# Fitting a minibinder to a TIGR04076 family protein

How does a small protein grip a surface that is both oily and charged? This site on a TIGR04076 family protein sets leucine, valine and methionine beside arginine, lysine and aspartate. A binder has to cover the nonpolar groups without cutting the charged ones off from water or a suitable partner.

Target sequence: MPRCKITVLKRTLDQDLIDEYLEDTYRGLGPCECFRDGQEFVIEGHEELAKVPEGFCPWAWADIRKDILTIQVGGDMPGMKRAGTAITGCTDWFRPVIFKLERMEEGEGA

Starting binder, 80 residues: SSMEYAKQKFKARAQGIEKYLELTGNEKLALEIFQDLLASASRRLGNEENVKILKRIIALVKNEKIRKKFQELLDSFLAQ

Modelled complex:
Amino acid sequence: MPRCKITVLKRTLDQDLIDEYLEDTYRGLGPCECFRDGQEFVIEGHEELAKVPEGFCPWAWADIRKDILTIQVGGDMPGMKRAGTAITGCTDWFRPVIFKLERMEEGEGA
Amino acid sequence: SSMEYAKQKFKARAQGIEKYLELTGNEKLALEIFQDLLASASRRLGNEENVKILKRIIALVKNEKIRKKFQELLDSFLAQ
């Protein structure tokens, strides 16, 4: 199976939701600290998706691995302009991290 | 519609599990991803086409104990 590259496209912050719905002790929440913008991970085609990569948030991993699997087996999400590219994210609704998944073609040097 | 788009995303993910299981035979990981898919999904995403895909996935599972776990997850999803 092809490799899948994961890129952290953006770390979001829904300050309006935080202000309205979280207790004041959480007003200082910022974007997710587990990732940096532009950070990359490369998932080998033979690796077990049950194992969280070093440095990857376990919550985000659980949320996105179904999409990594879909990309690795040659699937595509509906409506994407490019085959082999998907946009996904973690389910922290106050500060979701948005990832790009890219299927790396066989023989691609990375 | 936004519901149709969501049903198509569900379809792509379900087809991914089916293909993964066909290529690898890794039933334990497929079960984990099947659970992830169904846990995050509204019952409304289970239209006739998508349920047919989910049933095809179960039919690929050879280990009887693992297949029963897939079936329990499908039954729970449909009972919502």

Every structure and binding effect here comes from calculation, not experiment.

The binder's first helix runs from the target's Met77–Pro78 loop toward target Val73 and Met1. Its second helix meets target Leu49, Ala50, Arg65, Lys66 and Leu69. In each round, a script makes one or more swaps in the best binder so far, called the reference.

## Round 1: Lys9→Glu

What does reversing a first-helix charge with Lys9→Glu do? Predicted affinity decreases, and the swap is dropped. Either side chain rests against target Met77 and Pro78, and binder Tyr5 gains a hydrogen bond to that proline's backbone. These contacts do not explain the loss.

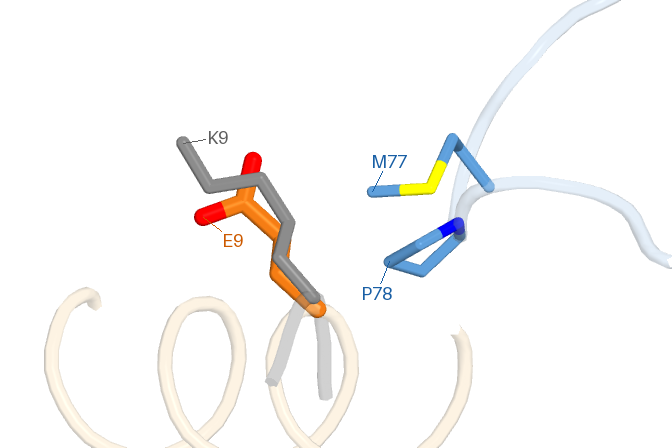
Lys9→Glu beside target Met77 and Pro78, with the old side chain gray, the new one orange and target residues blue. Throughout, dashed lines are the polar contacts of just the one model drawn; the description keeps to bonds found in a majority of the models.

## Round 2: Asp36→Glu

Does lengthening a second-helix acid with Asp36→Glu matter? The swap is expected to help, and it enters the reference. Both acids form a salt bridge with target Arg65. Glutamate's extra methylene may let the charges meet with less strain.

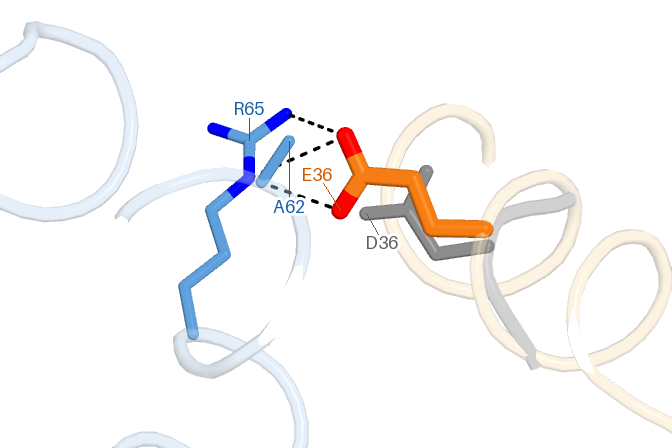
Asp36→Glu beside target Ala62 and Arg65.

## Round 3: Tyr20→Trp

How does a larger first-helix ring, Tyr20→Trp, fare? Predicted affinity is about the same, so tyrosine stays. Tryptophan keeps the contacts with target Met1, His46, Leu69 and Val73 and adds Leu49, while binder Ile17 settles against target Leu69. Those gains may be offset as binder Leu23 leaves target Val73 and binder Arg13 nears the like charge of target Lys66.

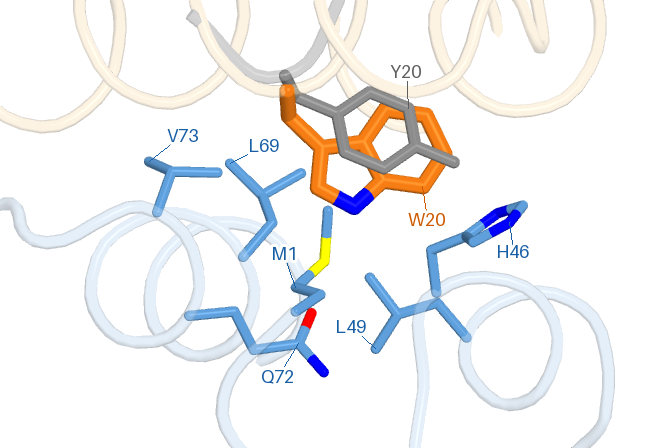
Tyr20→Trp among target Met1, His46, Leu49, Leu69 and Val73.

## Round 4: Tyr20→Phe, Leu29→Arg, Glu32→Lys, Ser40→Asn

What comes of combining Tyr20→Phe, Leu29→Arg, Glu32→Lys and Ser40→Asn? The binder is far less likely to bind, by the model, and the reference stands. The variant cannot be placed reliably, leaving only the old contacts as clues. Leu29 covers target Leu49 and Ala50, Glu32 pairs with target Arg65, and Ser40 grazes target Lys66. New positive charges at 29 and 32 plausibly suit neither the oily patch nor the arginine.

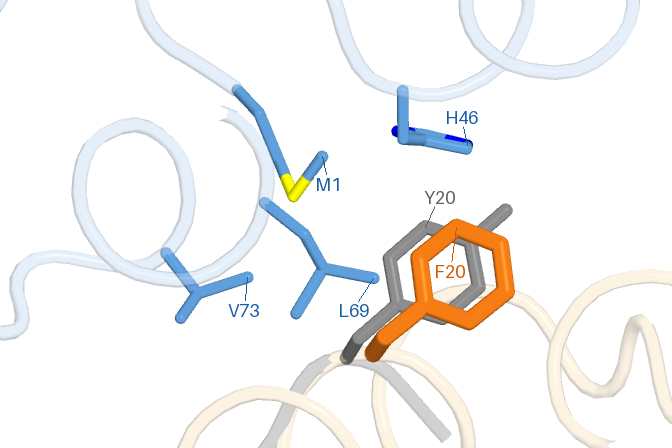
Tyr20→Phe with target Met1, His46, Leu69 and Val73.

## Round 5: Arg13→Lys, Leu23→Phe, Glu32→Ile, Leu37→Met

What about Arg13→Lys, Leu23→Phe, Glu32→Ile and Leu37→Met? Predicted affinity decreases sharply, with no dependable binding geometry, and the set is discarded. Isoleucine cannot keep Glu32's salt bridge to target Arg65, and lysine may not reproduce Arg13's to target Asp67. Leu23, against target Met1 and Val73, and Leu37, skimming target Lys66, change shape too, so no single cause emerges.

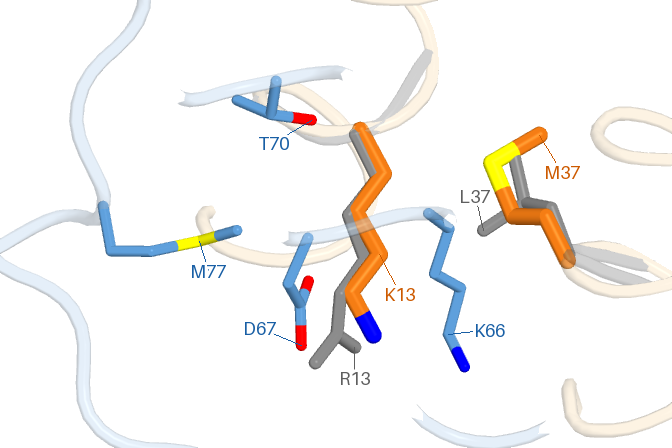
Arg13→Lys and Leu37→Met laid onto the earlier design's pose, with target Lys66, Asp67, Thr70 and Met77.

## Round 6: Gly16→Tyr, Tyr20→Ser

What if Gly16→Tyr and Tyr20→Ser move the ring one helical turn? This is expected to hurt badly, and neither swap is kept. The modelled complex is uncertain. Gly16 sits just off target Leu69, Thr70 and Val73, where a ring may not fit, while serine probably leaves bare the surface that Tyr20 covers.

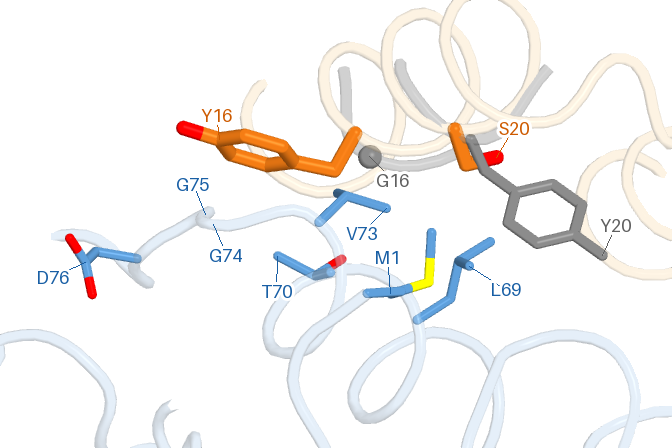
Gly16→Tyr and Tyr20→Ser near target Met1, Leu69, Thr70 and Val73.

## Round 7: Tyr20→Ser, Leu29→Trp, Glu36→Phe, Ser40→Glu

Where do Tyr20→Ser, Leu29→Trp, Glu36→Phe and Ser40→Glu lead? By the model, binding is far less likely, so the reference holds. No trustworthy arrangement emerges. Possible causes include losing the ring at 20, losing Glu36's salt bridge to target Arg65, and crowding target Leu49 and Ala50 with tryptophan.

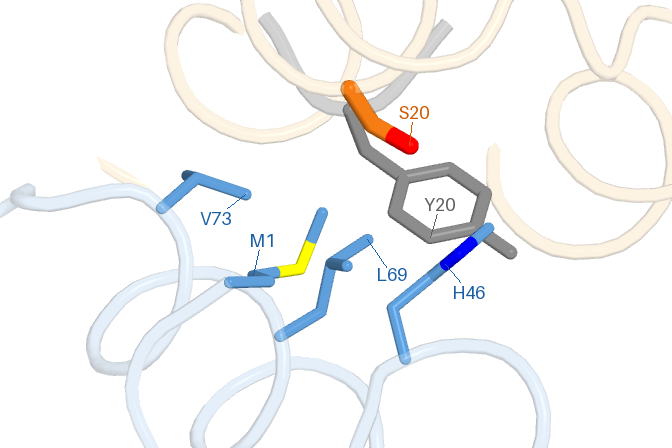
Tyr20→Ser with target Met1, His46, Leu69 and Val73.

## Round 8: Arg13→His, Tyr20→Phe

How does the first helix take Arg13→His with Tyr20→Phe? Predicted affinity increases, and both join the reference. Arg13 lies against target Lys66 and forms a salt bridge with Asp67. Histidine instead hydrogen-bonds to that aspartate and nestles against target Lys66, Asp67 and Met77. Being mostly neutral, it may satisfy the acid without repelling the lysine.

Phe20 keeps tyrosine's contacts, suggesting that the hydroxyl is dispensable. Neither swap is tested alone, so the credit belongs to the pair.

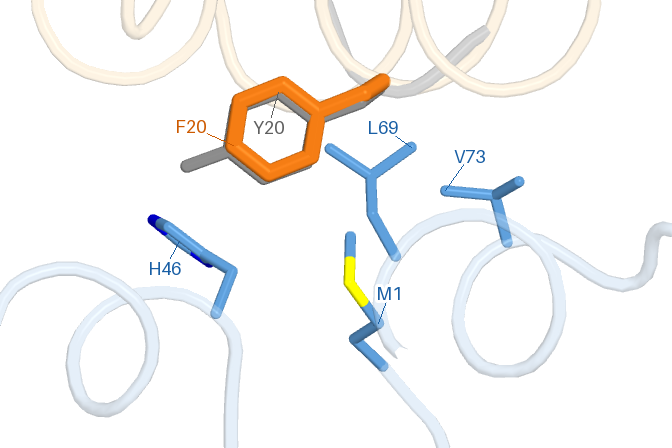
Tyr20→Phe among target Met1, His46, Leu69 and Val73.

## Round 9: Lys9→Ile, His13→Thr, Leu29→Phe, Glu36→Asp

What follows from Lys9→Ile, His13→Thr, Leu29→Phe and Glu36→Asp? Predicted affinity decreases steeply, and none is retained. With the binder's placement unresolved, explanations are tentative. Threonine may fall short of target Asp67, phenylalanine may crowd target Leu49 and Ala50, and aspartate undoes the lengthening favored in round 2.

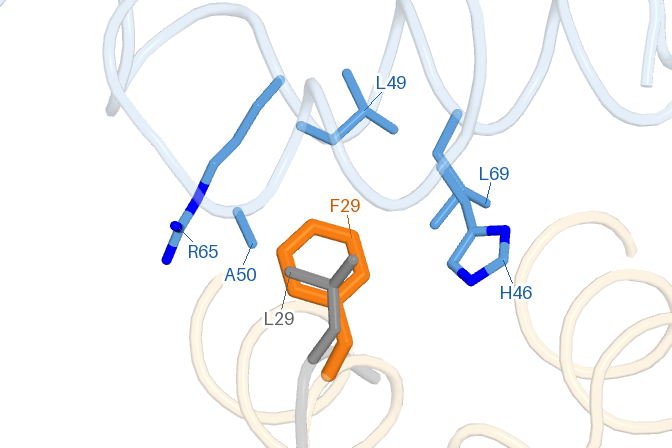
Leu29→Phe near target His46, Leu49, Ala50, Arg65 and Leu69.

## Round 10: Ala12→Ile, Glu36→Met, Leu37→Phe

How does added nonpolar bulk from Ala12→Ile, Glu36→Met and Leu37→Phe fare? It is expected to hurt greatly, and the reference stays. Snug contacts from Ala12 to target Met77, Glu36 to target Ala62 and Leu37 to target Lys66 all become glancing. The salt bridge from 36 to target Arg65 disappears too. Binder His13 gains a hydrogen bond to target Thr70, apparently too little to compensate.

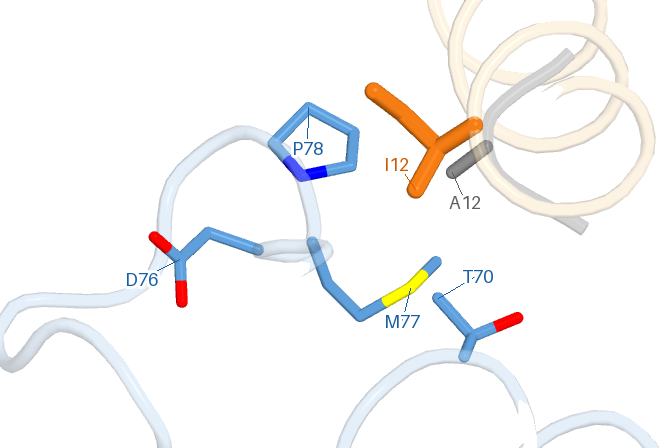
Ala12→Ile beside target Thr70, Asp76, Met77 and Pro78.

## Round 11: Lys9→Glu, Ile33→Val, Gly46→Ala

What happens when Lys9→Glu accompanies Ile33→Val and Gly46→Ala? The variant is more likely to bind, by the model, and becomes the reference. On the second helix, the smaller Val33 keeps isoleucine's contacts with target Arg65, Lys66 and Leu69. Binder position 46, in a loop, has no consistent target contact.

Glu9 stays against target Met77 and Pro78, and binder Tyr5 again gains its hydrogen bond. Since Lys9→Glu alone was unfavorable in round 1, the gain probably depends on its companions or on swaps adopted since.

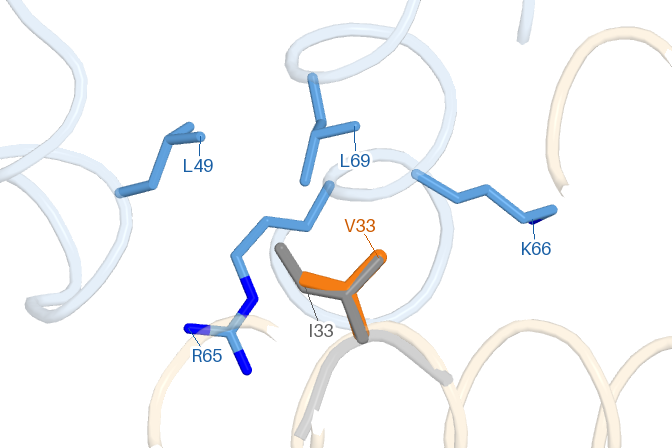
Ile33→Val with target Leu49, Arg65, Lys66 and Leu69.

## Round 12: Ile17→Gln, Glu36→Met

What do Ile17→Gln and Glu36→Met do together? Predicted affinity decreases greatly, the binder finds no convincing position, and both are dropped. Methionine cannot replace Glu36's charge pairing with target Arg65, a loss shared with round 10. Ile17 only brushes target Leu69, but a polar replacement might also unsettle the binder's own packing.

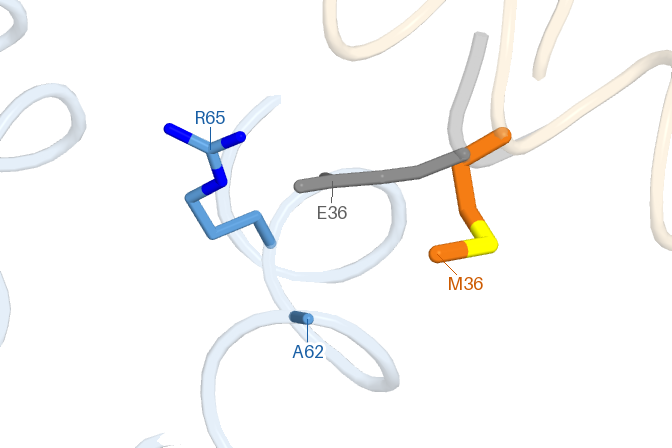
Glu36→Met beside target Ala62 and Arg65.

## Round 13: Val33→Tyr

How does the second helix respond to Val33→Tyr? The swap is expected to hurt severely, so valine remains. Tyrosine keeps valine's partners and also reaches target Leu49. Elsewhere, however, His13 loses its packing against target Asp67, Glu36 against target Ala62, and Leu37 against target Lys66. The ring seems to act as a wedge, gaining local contact while loosening the surrounding interface.

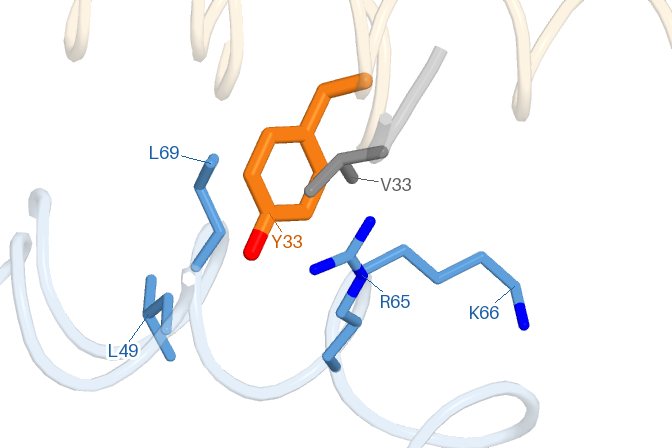
Val33→Tyr among target Leu49, Arg65, Lys66 and Leu69.

## Round 14: Lys69→Gln

Does removing a charge from the binder's fourth helix with Lys69→Gln register? Predicted affinity is essentially unchanged, and lysine stays. Neither side chain has a lasting contact with the target, which fits the result.

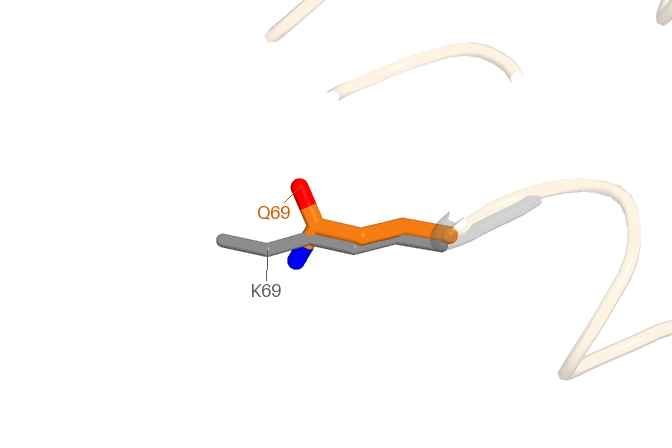
Lys69→Gln, with no target residue near enough to draw.

## Round 15: Ala12→Glu

What does another first-helix acid, Ala12→Glu, bring? The binder is about as likely to bind, by the model, and alanine is retained. Position 12 trades contact with target Met77 for target Asp76. Binder Glu9 also leaves that methionine and approaches the like charge of target Asp67. These shifts look unfavorable, so the contacts do not readily explain the tolerance.

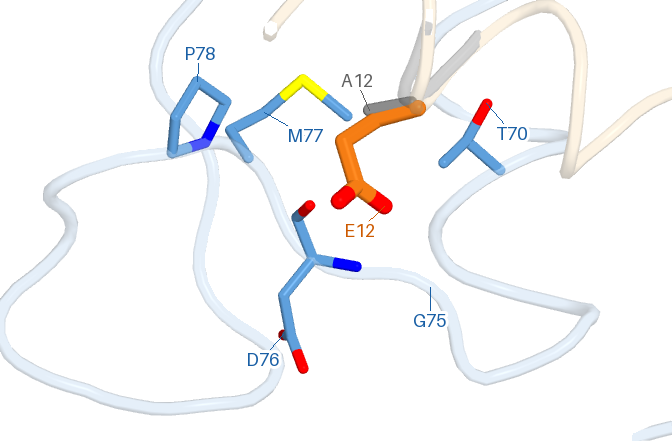
Ala12→Glu near target Thr70, Asp76, Met77 and Pro78.

## Round 16: Gln8→Thr, Glu9→Ala, Leu29→Asp

What results from Gln8→Thr, Glu9→Ala and Leu29→Asp? Predicted affinity decreases sharply, leaving the reference in place. Asp29 hydrogen-bonds to the backbone of target Leu49 but gives up leucine's nonpolar cover of that residue and Ala50, probably a poor trade. Positions 8 and 9 still meet target Pro78, though Ala9 and Ala12 lose target Met77. Binder Phe20 and Thr24 lose target His46, with the threonine meeting target Met1 instead.

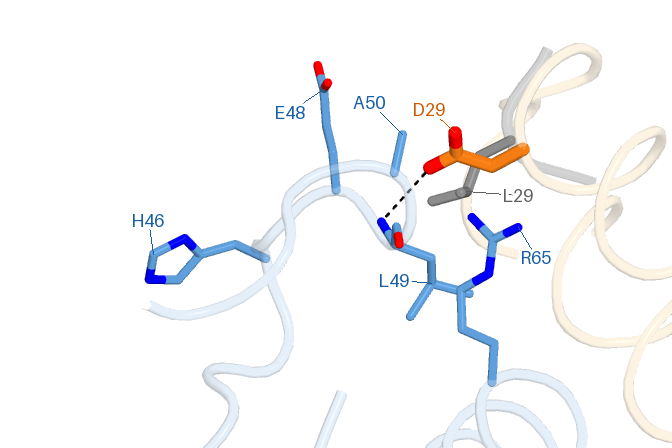
Leu29→Asp near target His46, Glu48, Leu49, Ala50 and Arg65.

## Round 17: Met3→Leu, Lys7→Arg, Gln8→Ala, Leu29→Val

How do Met3→Leu, Lys7→Arg, Gln8→Ala and Leu29→Val fare? Together they are expected to help, and all are carried forward. First-helix positions 3 and 7 make no regular target contact. Ala8 still meets target Pro78, and Val29 still covers target Leu49 and Ala50. Binder Phe20 now reaches target Leu49, and binder Asn26, in a loop, hydrogen-bonds to target His46. Smaller side chains may allow closer seating, though no swap is isolated.

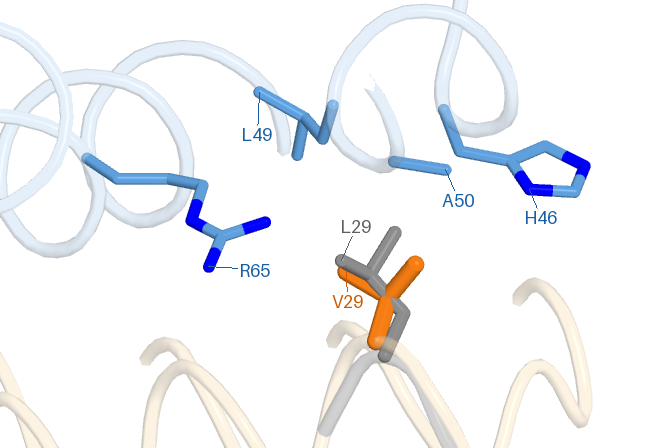
Leu29→Val with target His46, Leu49, Ala50 and Arg65.

## The resulting binder

The round 17 design is the best overall, with a confidently modelled interface and predicted affinity far above the start. It carries Met3→Leu, Lys7→Arg, Gln8→Ala, Lys9→Glu, Arg13→His, Tyr20→Phe, Leu29→Val, Ile33→Val, Asp36→Glu and Gly46→Ala.

Final sequence: SSLEYARAEFKAHAQGIEKFLELTGNEKVALEVFQELLASASRRLANEENVKILKRIIALVKNEKIRKKFQELLDSFLAQ

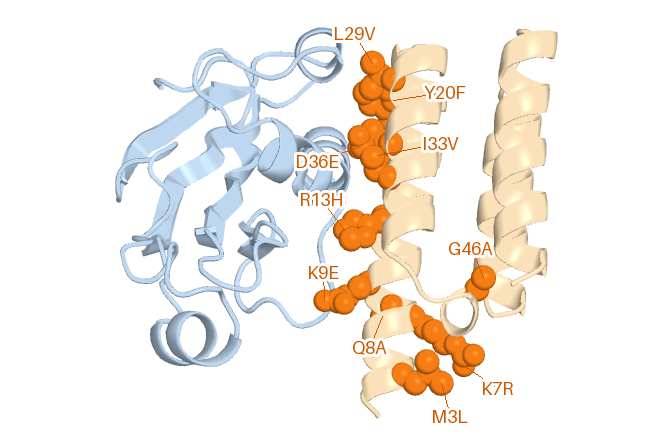
The whole final complex, with the target pale blue, the binder pale orange and side chains that differ from the start as orange spheres.

## What this target wants

On the binder's first helix, the predictions favor an aromatic ring at 20 against target His46, Leu49, Leu69 and Val73. Phenylalanine does well there when paired with histidine at 13, which hydrogen-bonds to target Asp67. Binder Tyr5, Ala8, Glu9 and Ala12 line the target's Met77–Pro78 loop.

On the second helix, they favor acids at 32 and 36 facing target Arg65, with glutamate preferred to aspartate at 36. Compact nonpolar side chains suit 29, over target Leu49 and Ala50, and 33, against target Arg65, Lys66 and Leu69. The best design has valine at both.

The clearest thing to avoid is tyrosine at 33. With less certainty, because these swaps come in groups, the predictions also disfavor removing either acid, putting serine at 20, and placing a charge or a large ring at 29.